# Nanobody substitutions against a DUF982 domain-containing protein

The target is a DUF982 domain-containing protein from the Rhizobium/Agrobacterium group.

Target sequence: MIRDAVVRVSADLNWNEPVSAVSRGLVLVTINGPAEAFDFLSNEWPARQGLIFEDARKAAMDALQGASRPADARSAFITACEDAGCLVRQIASR

Starting nanobody, numbered sequentially along the chain: QVQLQESGGGLVQAGGSLRLSCAASGRTSSLDIYAWFRQTPGKEREFVAAIDLDDGSTLYADSVKGRLTISRGNAKNTVSLQMNVLKPDDTAVYYCAAGKAGHTIRFGYWGQGTQVTVSS

A model of the two together, with the target as the first chain:
């Protein structure tokens, strides 16, 4: 069941490019990986919890459990945020 | 205490442009992030754009699709929202908000809002 002797912590699963979103409380949140995505979906979600939401929450949990890639969780999270209208686009400073 | 005052709202025809301003007064030295939100009756307030006045970086709601531009204003502690190619769906009360930069940004100060109405 355990894949090797090295147990990865949630920060090791973080995405190279974070995702920004707006919570129900109108807070701008930077989400760095599957753990933070799971927390945001579970506790801060600003919209109805439909099938796209449930798929994103499962993908985040699967990544935390080693059942899927962190990148798959990122893609599912972005799709859920787009559907819910809470996705924020970052533009680099000049 | 910080006070935020919006200006520049009004009635404009679809396809037109409008420039909103927000001026901050009072103890502004701890505020780094200024933002615009908007709200239509019966709906929740939605994020539009934010700017960090220290480094000039900007954030935009995915839904505004490059038609709205946040920038520093002409005066100290002022931000602007340039709105181009306006659509009836842009009709809302636009609120200025301010907060401290960080991993999470909570907006502790809000203006009273300015009405923008876009007619077809």
């Amino acid at each position: 069941m355990i894949r090797d002797a090295v147990v990865r912590v949630s920060a090791d699963l973080n995405w190279n490019e974070p995702v920004s979103a707006v919570s129900r409380g109108l807070v701008l949140v930077t989400i760095n990986g599957p753990a933070e995505a799971f927390d945001f979906l579970s506790n801060e979600w600003p919209a109805r919890q439909g099938l796209i939401f449930e798929d994103a929450r499962k993908a985040a949990m699967d990544a935390l459990q080693g059942a899927s890639r962190p990148a798959d969780a990122r893609s599912a999270f972005i799709t859920a945020c787009e559907d819910a209208g809470c996705l924020v686009r970052q533009i680099a400073s000049r | 205490q910080v006070q935020l005052q919006e200006s520049g709202g009004g009635l404009v025809q679809a396809g037109g442009s409008l420039r909103l301003s927000c001026a901050a007064s009072g103890r502004t030295s701890s505020l780094d992030i200024y933002a615009w939100f908007r709200q239509t009756p019966g709906k929740e307030r939605e994020f539009v754009a934010a700017i960090d006045l220290d480094d000039g970086s900007t954030l935009y709601a995915d839904s505004v699709k490059g038609r709205l531009t946040i920038s520093r204003g002409n005066a100290k502690n002022t931000v602007s929202l340039q709105m181009n190619v306006l659509k009836p769906d842009d009709t809302a009360v636009y609120y200025c908000a301010a907060g401290k930069a960080g991993h999470t940004i909570r907006f502790g100060y809000w203006g009273q809002g300015t009405q923008v109405t876009v007619s077809s």

All structures and binding effects here are predictions, as none of these nanobodies has been made or tested.

## Trial 1: S57I/I105V

In CDR2, S57 grazes target S93; in CDR3, I105 packs against target L28 and pairs with its backbone. The predicted effect is positive, and this becomes the running best. V105 keeps these contacts, I57 rests on target Q90, and binder T58 gains a hydrogen bond to the backbone of target I91. A closer CDR2 fit may contribute, though neither substitution is isolated.

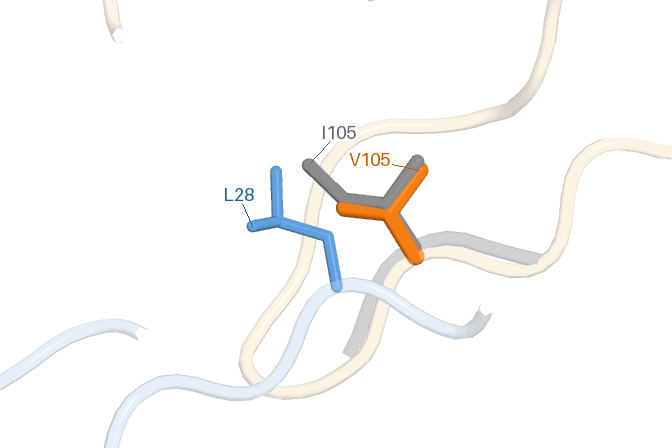
I105V beside target L28, with the old side chain gray, the new one orange and the target blue. The close-ups each come from a single predicted structure, whose polar contacts are dashed; the description keeps to bonds found in a majority of the models.

## Trial 2: I57T/L59V/H103T

I57 touches target Q90, nearby L59 lies against target L28, V88 and Q90, and H103 in CDR3 hydrogen-bonds to target T30, N32 and E36. The design ranks lower. T57 still touches Q90, but T103 retains only backbone pairing with T30, and both V59 and binder V105 lose L28. Poorer hydrophobic packing is a plausible cause.

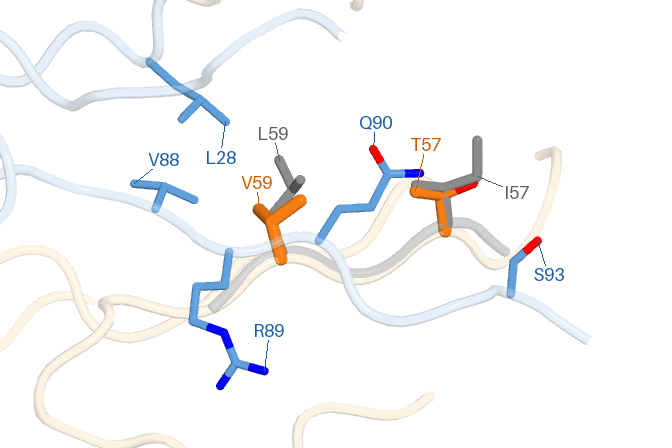
L59V and I57T with target L28, V88 and Q90.

## Trial 3: L59Y/R106G/F107I

L59 spans target L28, V88 and Q90; in CDR3, R106 leans on target V27 and F107 brushes target L26 and L28. The predicted effect is strongly negative. No reliable arrangement of the complex emerges, so contacts cannot identify the cause.

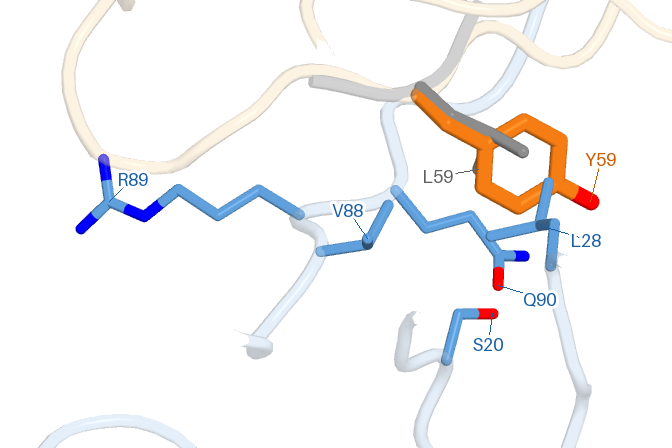
L59Y with target S20, L28, V88 and Q90.

## Trial 4: L59H/H103Y

L59 covers target L28, V88 and Q90, while H103 bonds to target T30, N32 and E36. The pair is predicted to be harmless, and the running best stands. H59 keeps leucine's partners, Y103 keeps only backbone pairing, and binder D62 loses its packing against target R89. Unless the substitutions offset each other, the extra hydrogen bonds of H103 appear dispensable.

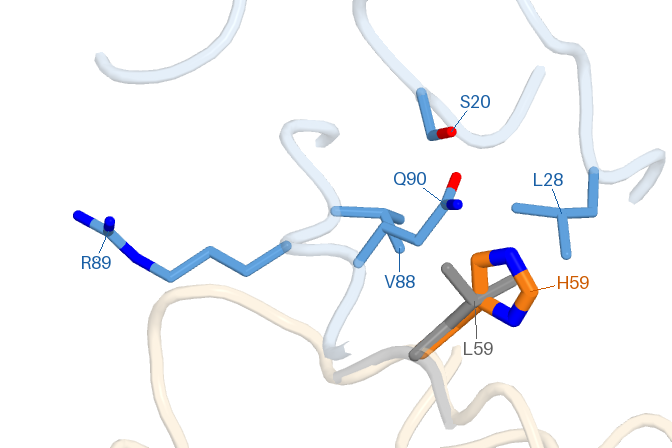
L59H with target S20, L28, V88 and Q90.

## Trial 5: G56H/V105F/R106N

The backbone of G56 in CDR2 bonds to target S93, V105 sits on target L28, and R106 on target V27. This variant ranks far lower and cannot be placed on the target with confidence. Crowding by the larger F105 is one possible reason.

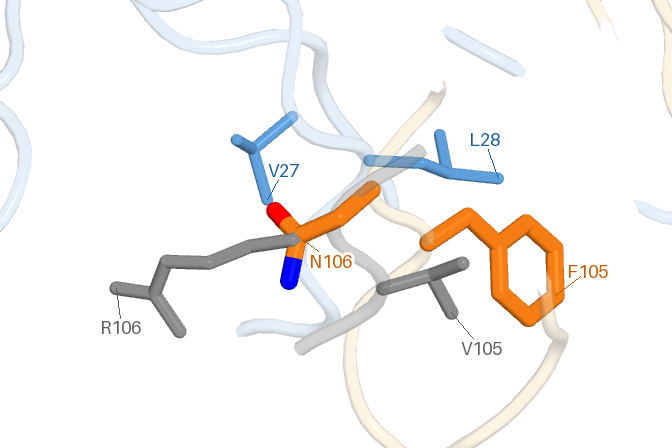
V105F and R106N with target V27 and L28.

## Trial 6: T58W/V105W/F107V

T58 hydrogen-bonds to the backbone of target I91, V105 pairs with target L28, and F107 skims target L26 and L28. The combination is predicted to be very harmful. Its binding geometry is uncertain; either tryptophan could be too bulky beside paired backbones.

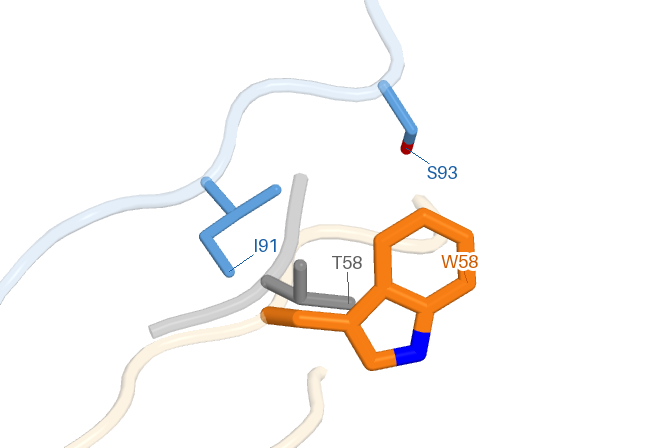
T58W with target I91 and S93.

## Trial 7: T104Y

T104 in CDR3 rests against target V29. The modelled interaction is essentially unchanged, and the substitution is not kept. Y104 reaches target V27 as well as V29, suggesting that extra packing alone brings little here.

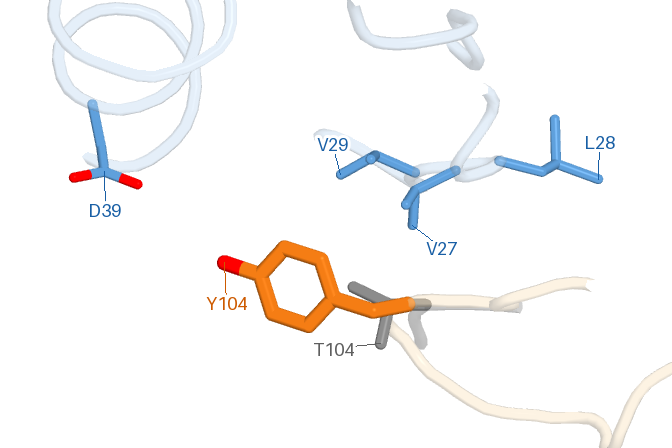
T104Y with target V27, V29 and D39.

## Trial 8: H103K

H103 hydrogen-bonds to target N32, E36 and the backbone of T30. The modelled interaction gets stronger, and K103 enters the running best. Lysine preserves the T30 bonds, gives up N32 and forms a salt bridge with E36 on a target helix. Its positive charge probably suits that carboxylate better than a largely neutral histidine does.

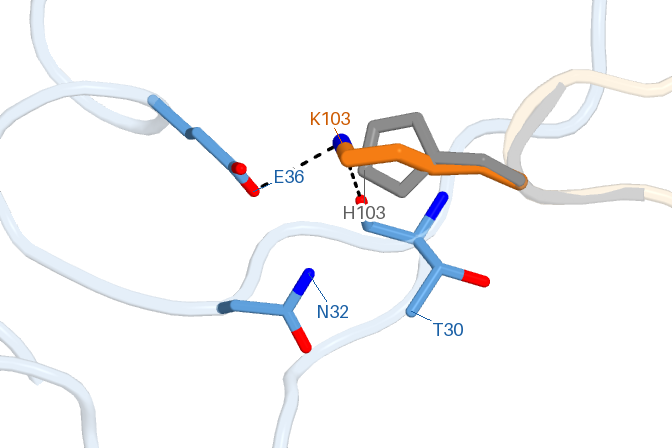
H103K with target T30, N32 and E36.

## Trial 9: K103Y

K103 engages target E36 and the T30 backbone. With tyrosine, the modelled interface deteriorates. Only backbone pairing survives, supporting the inference that the charged side chain matters.

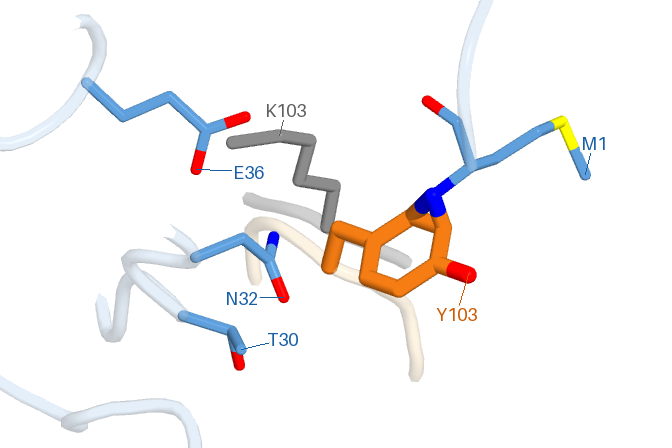
K103Y with target T30, N32 and E36.

## Trial 10: T58W/K103I

T58 bonds to the backbone of target I91, and K103 to target T30 and E36. The design ranks much lower. W58 and I103 make only backbone-to-backbone bonds, with I91 and T30 respectively. The lost salt bridge probably contributes, perhaps alongside the missing threonine hydroxyl.

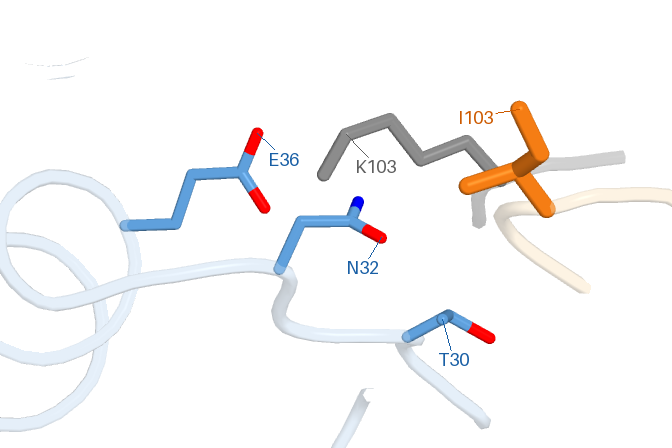
K103I with target T30, N32 and E36.

## Trial 11: T58V/F107L

T58 bonds to the backbone of target I91, while F107 lightly contacts target L26 and L28. The modelled interface deteriorates sharply. V58 packs against I91 and pairs with its backbone, L107 grazes only L26, and L28 gains binder F47 but loses binder L59. Removal of the hydroxyl or rearrangement around L28 could be responsible.

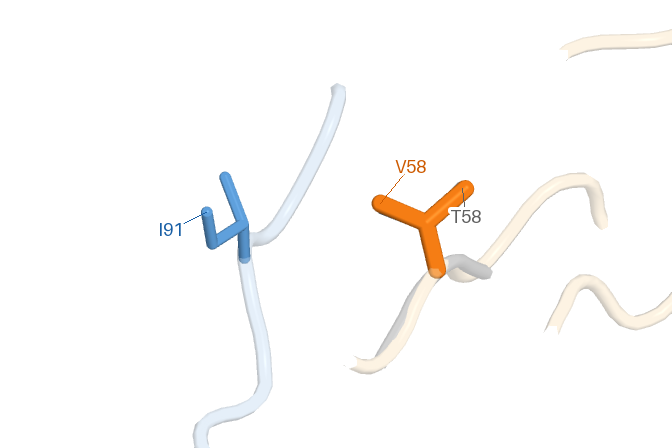
T58V with target I91.

## Trial 12: T104I/V105Y

T104 touches target V29, and V105 target L28. The modelled interaction gets much weaker. I104 adds target V27, Y105 retains L28, and binder F47 also reaches L28, but K103 loses its additional bond to the target T30 backbone. Since position 104 tolerates a larger residue in trial 7, the ring at 105 is the likelier cause.

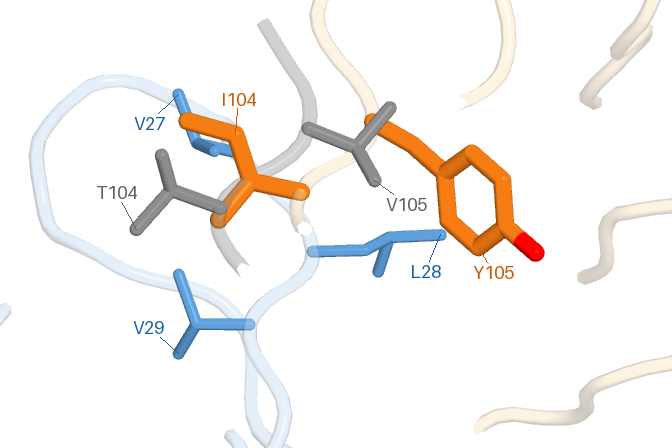
V105Y and T104I with target V27, L28 and V29.

## Trial 13: T104N/V105R/F107Y

T104 and V105 lie along target V29 and L28, with F107 at the fringe of target L26 and L28. The predicted effect is strongly negative. No dependable complex results, though a long, charged residue at 105 would plausibly fit poorly against L28.

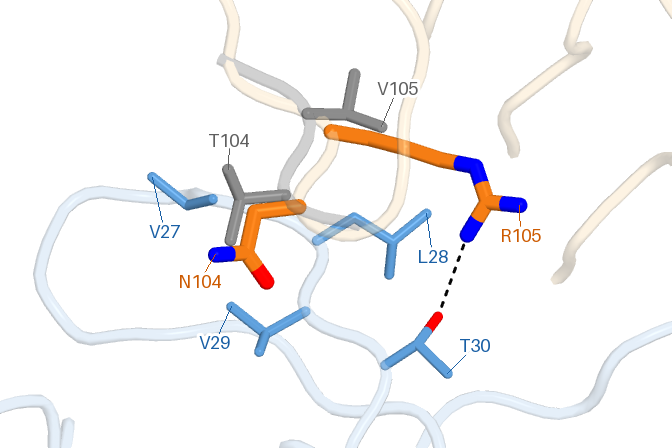
V105R and T104N with target V27 through T30.

## Trial 14: D32N/T104R/G108S

T104 contacts target V29; D32 in CDR1 and G108 in CDR3 have no persistent target partner. The modelled interface improves, and all three join the running best. R104 lies across target V27 and V29 and forms a salt bridge with target E44, while binder R106 leaves V27. N32 and S108 still lack steady contacts, so the charge pair is the likeliest explanation, although it is not tested alone.

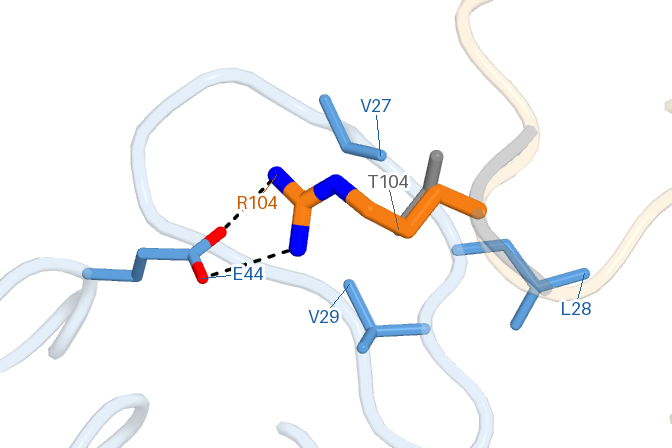
T104R with target V27, V29 and E44.

## Trial 15: I33M/D52N

I33 in CDR1 just reaches target L28, and D52 in CDR2 makes no lasting contact. The pair is predicted to be helpful and is carried forward. Neither new residue steadily touches the target, so the contacts leave the gain unexplained.

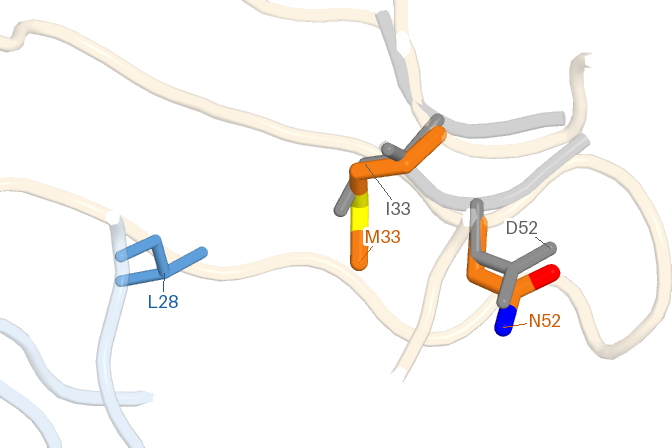
I33M and D52N with target L28.

## Trial 16: G102S/R104F

G102 in CDR3 brushes target T30, and R104 engages target V27, V29 and E44. The variant ranks lower than the running best. S102 has no stable contact and F104 keeps only V29, consistent with a cost for losing the salt bridge.

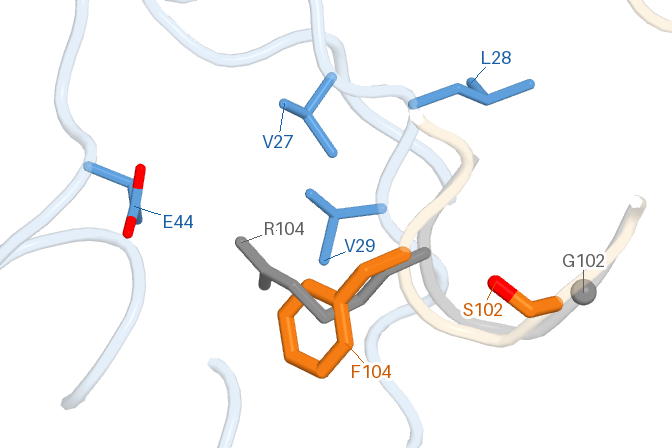
R104F and G102S with target V27, V29 and E44.

## Trial 17: K103Y/R104Y/V105E

K103 and R104 pair with target E36 and E44, while V105 rests on target L28. These substitutions are predicted to be very harmful, and the binder's placement is unresolved. Removing both positive charges while putting a carboxylate beside a hydrophobic residue probably accounts for this.

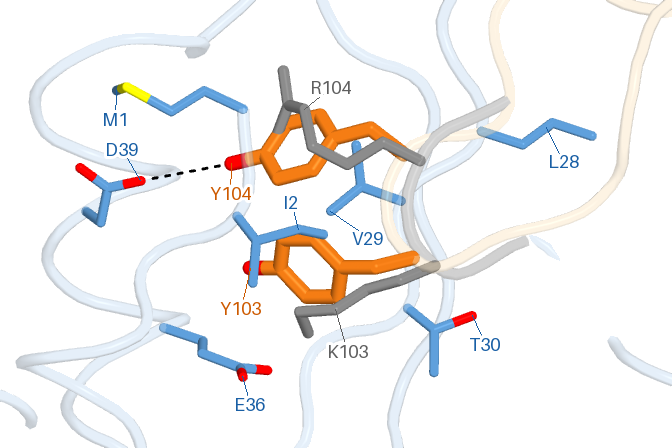
R104Y and K103Y with target V29, T30, E36 and D39.

## The overall best design

The design from trial 15 ranks far higher than the start and has a confidently predicted interface. It carries D32N/I33M/D52N/S57I/H103K/T104R/I105V/G108S.

Final sequence: QVQLQESGGGLVQAGGSLRLSCAASGRTSSLNMYAWFRQTPGKEREFVAAINLDDGITLYADSVKGRLTISRGNAKNTVSLQMNVLKPDDTAVYYCAAGKAGKRVRFSYWGQGTQVTVSS

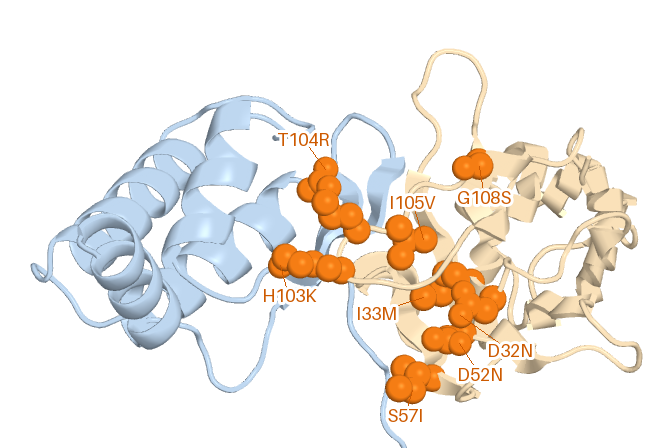
The final complex, with the target pale blue, the binder pale orange and side chains that differ from the start as orange spheres.

## What this target wants from a binder

The predictions favor backbone pairing along two target segments: binder K103 and V105 with target T30 and L28, and framework Y60 and D62 with target R89 and L87. Hydrophobic packing surrounds these bonds. Binder F37, R45 and W110 gather around target L26, F47 covers target V22 and V88, and L59, V105 and F107 meet target L28.

They also favor long, positive side chains at binder positions 103 and 104, reaching target E36 and E44, with the clearest evidence for lysine at 103. Position 105 appears to suit a compact hydrophobic residue, and position 59 one that reaches L28, such as leucine.

Replacing K103 or R104 with an aromatic residue is disfavored. So are aromatic or charged residues at 105 and replacements of T58 or F107, although these occur only in combinations, leaving their individual costs uncertain.